The target was a lipocalin-like domain-containing protein from Bacteroidota.

Target sequence: MKNLFIALLTITFFITACSKEKKTLKNIAGQWNVTSSTVHLSSGSTTDLLGQNNIIMDFQSCESGSTCNVYTNTTIASTSTTNIDTSTYIVSENSGATTGFIITINDTTQYGISTLTSSEMTLTNPVGESQSGGAVAAGAGTDMTIITLAKL

Starting minibinder: NKKRKLNEKKKIVQQIGADEVVLDALMSFAQAVMENGVDVEDDEKLSKLLKKFLKKFNSDELEEFLKKQGISPEDFIRVMKFLVKQIFN

Here is the predicted structure of the unmutated complex.
């Protein structure tokens, strides 16, 4: 009886984890507009990295455990020129991120997925953000890049 | 190849932010870090190199950017060190 209960709980956790990852990948896939990109110093100072540029990230559909493509389309406001760049991404579990998932770009840069809905996504670097009261913030002694995106 | 690695890291910076003034300053500073063999974990040497770099950079565009952002040169140095550390991991 006790061993059967533990086995059922374990199987339930694995099934739930696979479902969450699949849902996360489904939500990520598609085109996203970068709405802000900001360095938050632990002092409270912020620096806008985005300026007047328009950045669209097009995350190709991805299966669990796979490395997939993301296309970044940057339009420079001052010249109206557009640059399209190809990168890779992989989504993996990491308890340090608020959603429990991280995204790794080009096998090097890890972002914590702080929020993710069908229409909104927030990414942080470094991974290991914490939320208190539902807001992402740079904590004491920690500087952080915070990127917000809106689904197109 | 150090030049190729820097170009790959430029792609990463362009994805998270594309402000031309910041990007130009950051990539020039990252090149200086590589050329001088400075360990990005050595905060004293990194700060010293960045201060020398900013004196030589002498850009009215950078001064205007700092005023627009409302940040001090000291805070900008901290932002630049943070970003270059992300570039080199």
């Amino acid at each position: 009886m006790k061993n059967l209960f533990i086995a059922l709980l374990t199987i339930t956790f694995f099934i739930t984890a696979c479902s969450k990852e699949k849902k996360t990948l489904k939500n990520i896939a598609g085109q996203w507009n970068v709405t802000s990109s900001t360095v938050h110093l632990s002092s409270g100072s912020t620096t806008d990295l985005l300026g007047q540029n328009n950045i669209i990230m097009d995350f190709q559909s991805c299966e669990s455990g796979s490395t997939c493509n993301v296309y970044t389309n940057t339009t420079i406001a001052s010249t109206s020129t557009t640059n399209i760049d190809t990168s890779t991404y992989i989504v993996s579990e990491n308890s340090g991120a608020t959603t429990g998932f991280i995204i790794t770009i080009n096998d090097t840069t890890q972002y914590g997925i702080s929020t993710l809905t069908s229409s909104e996504m927030t990414l942080t670097n470094p991974v290991g953000e914490s939320q208190s009261g539902g807001a992402v913030a740079a904590g004491a002694g920690t500087d952080m890049t915070i990127i917000t995106l809106a689904k197109l | 190849n150090k030049k190729r690695k820097l170009n790959e890291k430029k792609k990463i910076v362009q994805q998270i932010g594309a402000d031309e003034v910041v990007l130009d300053a950051l990539m020039s500073f990252a090149q200086a870090v590589m050329e001088n063999g400075v360990d990005v974990e050595d905060d004293e040497k990194l700060s010293k190199l960045l201060k020398k770099f900013l004196k030589k950079f002498n850009s009215d565009e950078l001064e205007e950017f700092l005023k627009k952002q409302g940040i001090s040169p000291e805070d900008f140095i901290r932002v630049m060190k943070f970003l270059v550390k992300q570039i080199f991991n």

Every structure and outcome below is a computer prediction, and none was measured in a laboratory.

The first step, F82M/L83F, ranked lower than the starting design. In the binder's fifth helix, Met82 still lay against target Val39, Asp143 and Met144, and Phe83 against target Val39 and Leu49. Neither found a new partner, while binder Ala18 lost its backbone hydrogen bond to target Asn53. Both mutations were discarded.

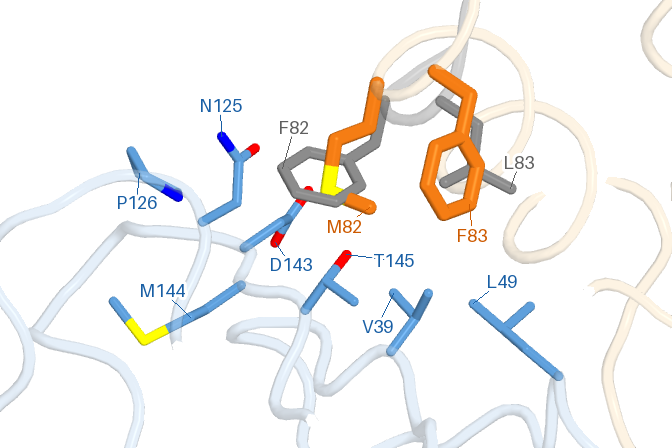
F82M/L83F near target Val39, Leu49 and Met144, with old side chains gray, new ones orange and target residues blue. The close-ups each come from a single predicted structure, whose polar contacts are dashed; only those that persist from model to model count as bonds in the text.

E20L/R78F ranked far lower, and no reliable binding pose emerged. Glu20, in the binder's second helix, had only grazed the target. Arg78, in the fifth, had rested on target Leu41, hydrogen-bonded to Ser42 and formed a salt bridge with Asp143. Phenylalanine can make neither polar interaction, so position 78 was the likelier cause.

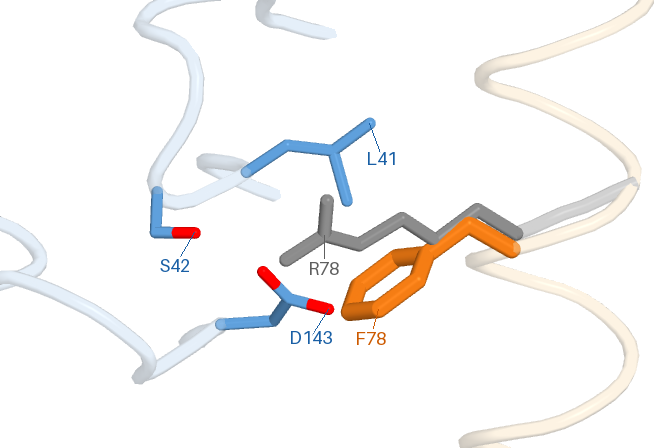
R78F laid onto the earlier design's pose, beside target Leu41, Ser42 and Asp143.

With E20D/F82L the ranking hardly moved, and the start remained the working design. Binder Asp20 gained a hydrogen bond to target Ser78, and Leu82 kept all of the phenylalanine's partners, although binder Leu83 slipped off target Val39. Position 82 apparently did not need an aromatic ring.

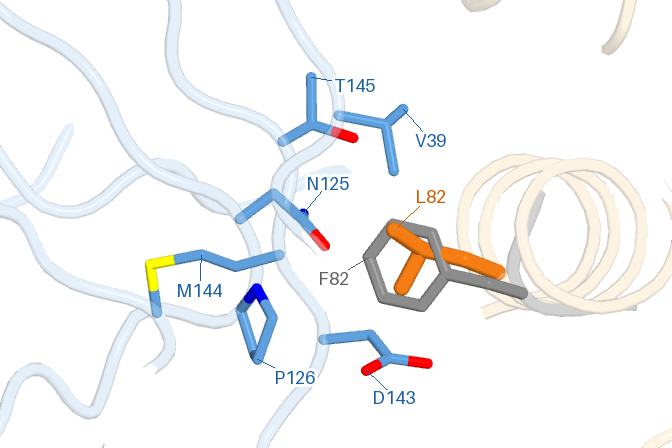
F82L beside target Val39, Asp143 and Met144.

V79L/F82L ranked far lower and could not be placed confidently on the target. Binder Val79 had sat against the strand residues Val39 and Leu41 of the target. Since F82L had just been tolerated, suspicion fell on Leu79, which may be too long for that space.

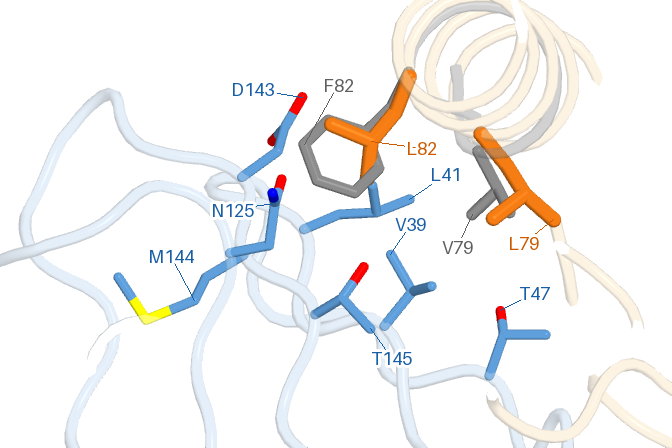
V79L/F82L near target Val39, Leu41 and Met144.

Q15E/L83M also ranked far lower, without a dependable pose. Gln15, in the loop after the binder's first helix, had hydrogen-bonded to target Thr72 and Ser87. Glutamate would bring a negative charge close to target Asp85, which could be unfavorable, but the flexible Met83 may have shared the blame.

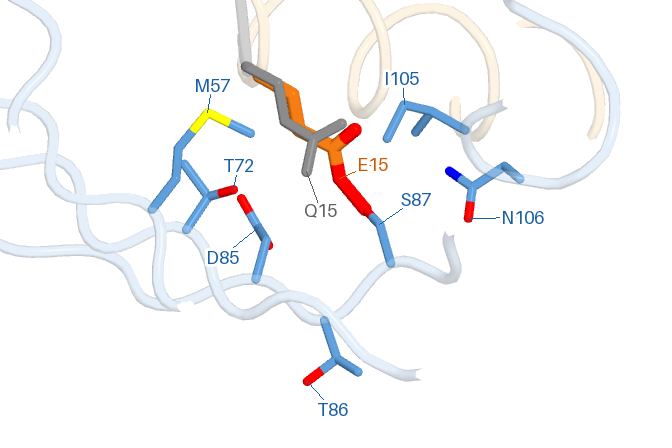
Q15E near target Thr72, Asp85 and Ser87.

Q69Y/R78L fell far below the working design and left the pose uncertain. Gln69, in the binder's fourth helix, had touched target Thr47 and Asp48 and hydrogen-bonded to the latter's backbone. Tyrosine's effect could not be separated from that of Leu78, which again removed the charge facing target Asp143.

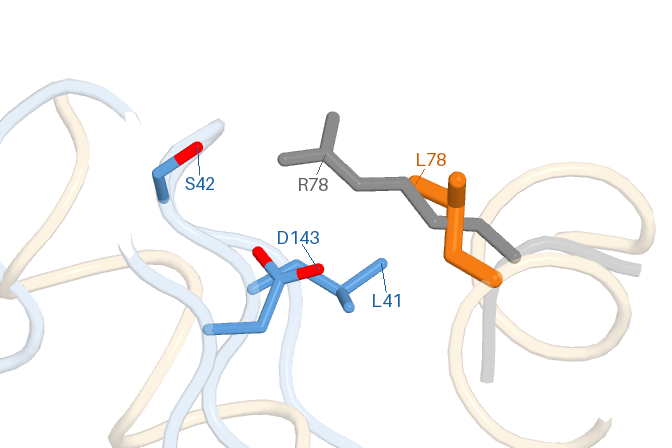
R78L laid onto the earlier design's pose, with target Leu41, Ser42 and Asp143.

D19E/L83I ranked lower. Binder Glu19 preserved its loop's backbone pairing with target Leu49 and added a hydrogen bond to the backbone of target Gln52. Ile83, however, only brushed target Val39 and Leu49, where leucine had nestled. Branching nearer the backbone may have spoiled that fit.

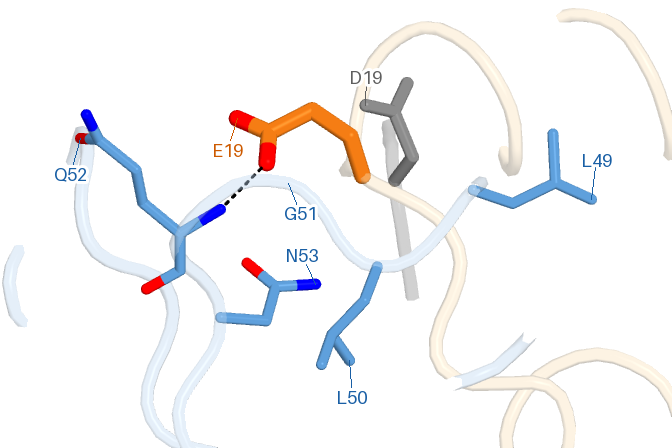
D19E alongside target Leu49 through Asn53.

I12Q/F65M left the ranking essentially unchanged and was not kept. In the binder's first helix, Gln12 replaced a packing contact on target Thr109 with a hydrogen bond. In the fourth, Met65 let go of target Thr47, which binder Ile71 now touched. These exchanges may have balanced out.

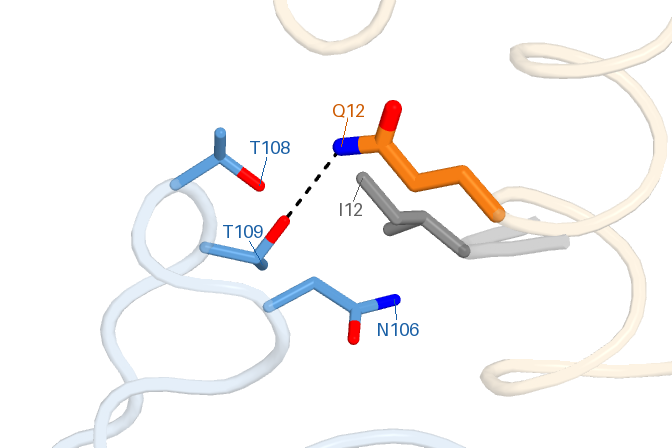
I12Q near target Asn106, Thr108 and Thr109.

R78L/F82L ranked far lower, with no trustworthy pose. Leu82 had been acceptable earlier, whereas every replacement of binder Arg78 had coincided with a steep fall. Leucine could in principle cover target Leu41, so the missing salt bridge and hydrogen bond were the more plausible explanation.

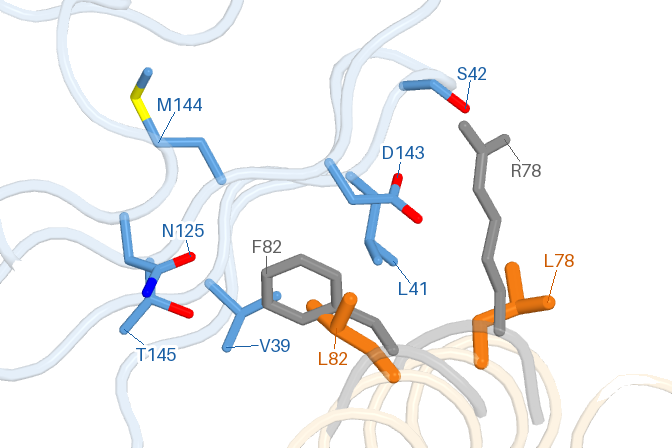
R78L/F82L near target Val39, Leu41, Ser42 and Asp143.

The pair E20D/L83F ranked lower. Binder Asp20 now leaned on target Ile76, and Phe83 retained target Val39 and Leu49, but the binder's loop lost contacts with target Ile147 and Asn53. Both Phe83 variants had now ranked lower, suggesting that the larger ring nudged the binder out of position.

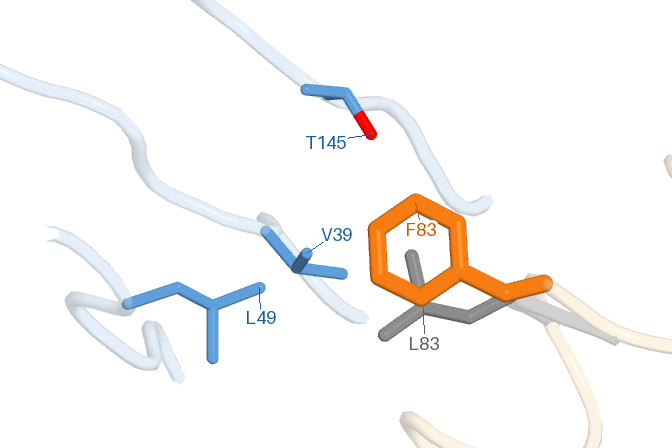
L83F with target Val39, Leu49 and Thr145.

K11E/I71F dropped far down the ranking and yielded no convincing pose. Lys11, in the binder's first helix, had lain against target Asp85, while the binder's loop residue Ile71 had skimmed target Ser45, Thr46 and Thr47. Charge repulsion from Glu11, crowding by Phe71, or both could have been responsible.

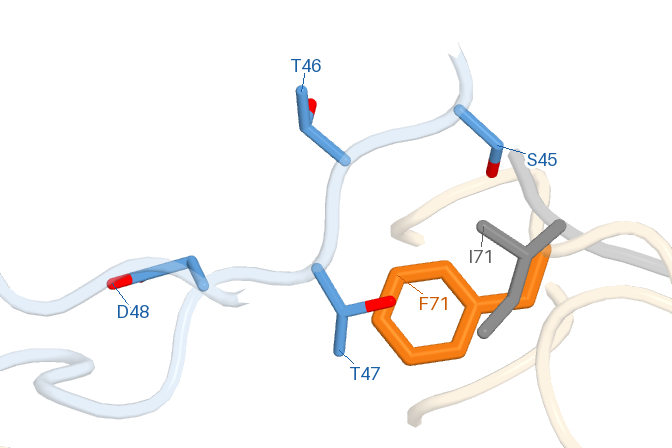
I71F laid onto the earlier design's pose, along target Ser45 through Asp48.

A18R/N89Q ranked lower. Binder Arg18 kept the alanine's backbone hydrogen bonds to target Leu49 and Asn53 and reached further, to Ile55 and Thr74. Gln89, at the binder's C-terminus, made only glancing contact. The contacts did not explain the decline.

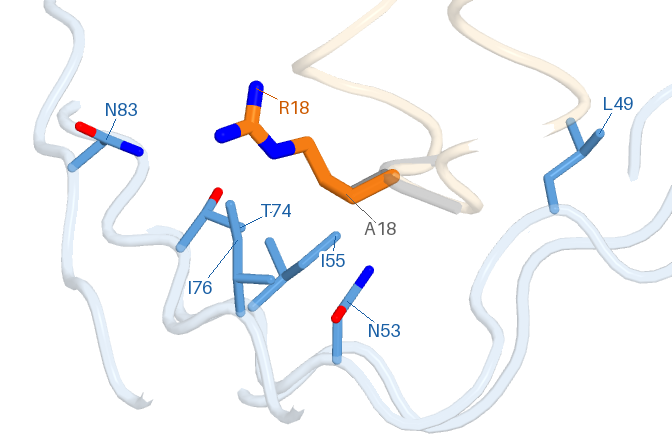
A18R among target Leu49, Asn53, Ile55 and Thr74.

N1S/Q15F ranked far higher and became the working design. Binder position 1 made no stable contact before or after. Phe15 gave up the glutamine's hydrogen bonds and settled among target Met57, Ile105, Tyr111, Leu123 and Ile147. Burying a ring in this hydrophobic pocket probably drove the gain, although it was not tested alone. Such a pocket would also be a poor home for the glutamate tried earlier.

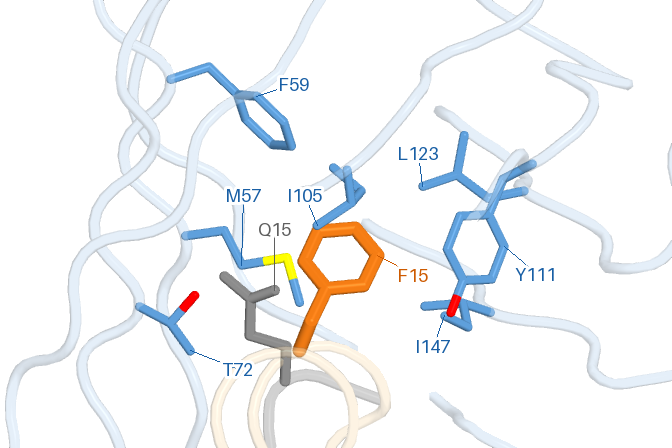
Q15F among target Met57, Ile105, Tyr111, Leu123 and Ile147.

D19N/V79R ranked far lower than this new working design, and its pose was unresolved. Binder Asp19 had bonded to target Leu49 through its backbone, which asparagine could also do. Arg79 seemed the likelier problem, putting a long, charged side chain where valine had met target Val39 and Leu41. Like Leu79, it may simply have been too large.

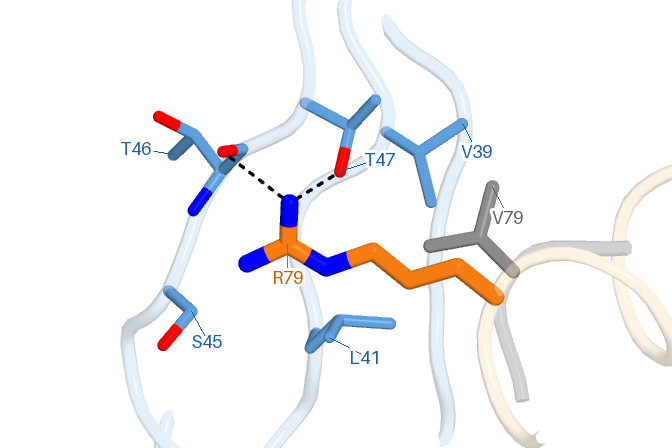
V79R near target Val39, Leu41 and Thr47.

Q14N/G17V ranked higher and was carried forward. Both original residues had made only faint contact. Now Asn14, at the end of the binder's first helix, hydrogen-bonded to target Asp85, and Val17 supplied a nonpolar side chain against target Leu49. Binder Ala18 also gained target Leu50 and Ile55, though binder Ile12 lost Ile105 and Asn106. Either mutation could have helped.

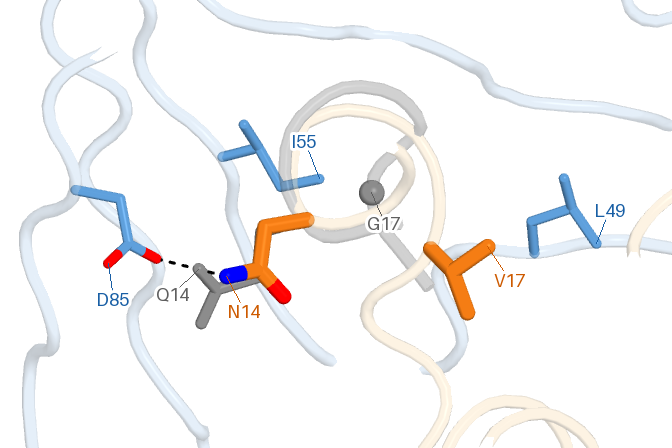
Q14N/G17V with target Leu49, Ile55 and Asp85.

A18S/Q69M ranked far lower. Binder Ser18 added hydrogen bonds to target Asn53 and the Leu50 backbone, but stopped packing against Leu50, and binder Asp19 lost its backbone bond to that same residue. Met69 lost the glutamine's hold on target Asp48. The new polar contacts may have come at the expense of the loop's fit.

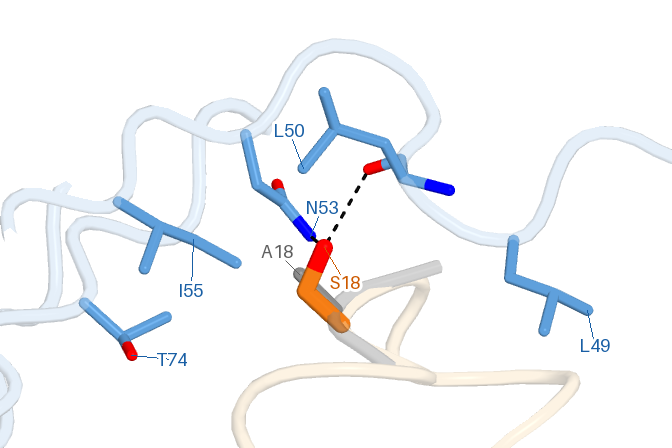
A18S near target Leu49, Leu50, Asn53 and Ile55.

I16M/F82V ranked higher and took over as the working design. Binder Met16 kept the backbone hydrogen bond to target Ser37 and the contact with Ile147. The smaller Val82 held target Val39 and Asp143 but released Met144 and Thr145, while binder Gln86 newly engaged target Thr109. Less bulk may have let the fifth helix sit better, though neither mutation was isolated.

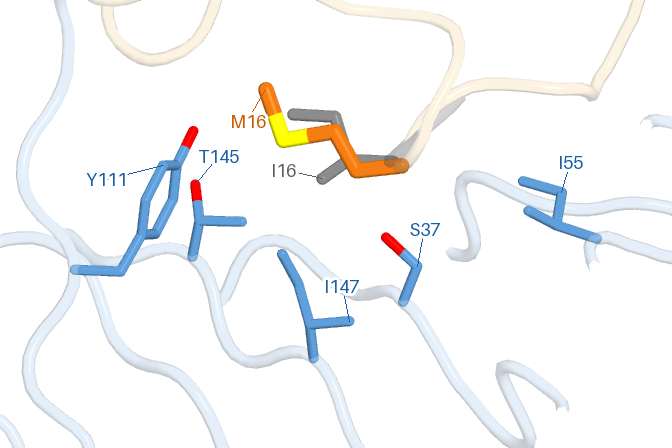
I16M near target Ser37, Tyr111 and Ile147.

N58L/Q69N ranked level with the working design and was not adopted. Binder loop position 58 had no lasting target contact in either form. The shorter Asn69 no longer reached target Thr47 or Asp48, with no evident penalty. Those contacts therefore looked dispensable, which suggested in hindsight that Ser18 had been the larger problem in A18S/Q69M.

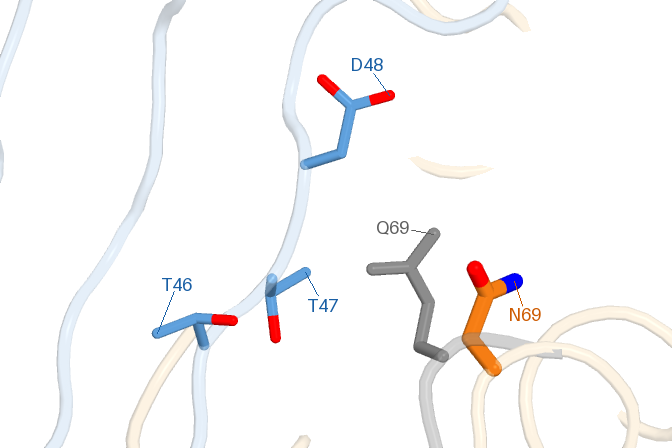
Q69N beside target Thr46, Thr47 and Asp48.

The best design overall carried N1S/Q14N/Q15F/I16M/G17V/F82V. It ranked far higher than the start, and its interface was predicted with confidence.

Final sequence: SKKRKLNEKKKIVNFMVADEVVLDALMSFAQAVMENGVDVEDDEKLSKLLKKFLKKFNSDELEEFLKKQGISPEDFIRVMKVLVKQIFN

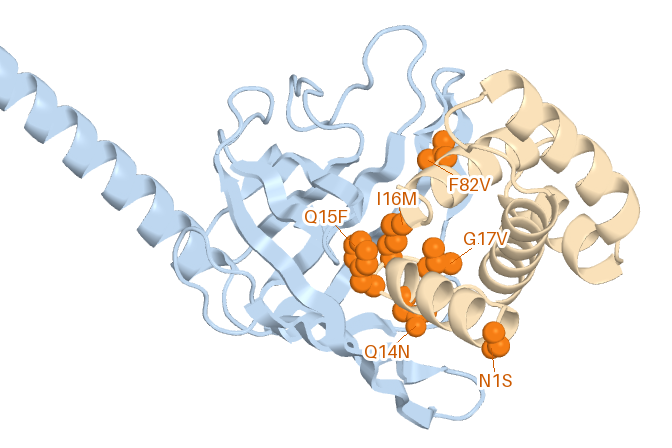
The final complex, with the target pale blue, the binder pale orange and side chains that differ from the start as orange spheres.

The predictions favored a binder that gripped this target with a loop and a helix. In the loop, they favored a large hydrophobic side chain, phenylalanine, at position 15, filling the pocket of target Met57, Ile105, Tyr111 and Ile147. Binder residues 16, 18 and 19 anchored the loop through backbone hydrogen bonds to target Ser37, Leu49, Leu50 and Asn53. The preferred side chains around them were Asn14 facing target Asp85, nonpolar Met16 and Val17, and a small Ala18.

On the binder's fifth helix, the predictions favored Arg78 for its pairing with target Asp143 and Ser42, a compact Val79 against target Val39 and Leu41, and Leu83 against target Val39 and Leu49. Binder position 82 accepted smaller hydrophobic residues, and positions 12, 65 and 69 appeared more forgiving.

Because mutations came in pairs, the changes to avoid remained inferences: hydrophobic replacements for binder Arg78, larger residues at 79, substitutes for Leu83, serine or arginine at 18, and possibly negative charges at 11 or 15. Extra hydrogen bonds alone did not reliably raise the ranking, and the largest predicted gain came with trading them for hydrophobic burial.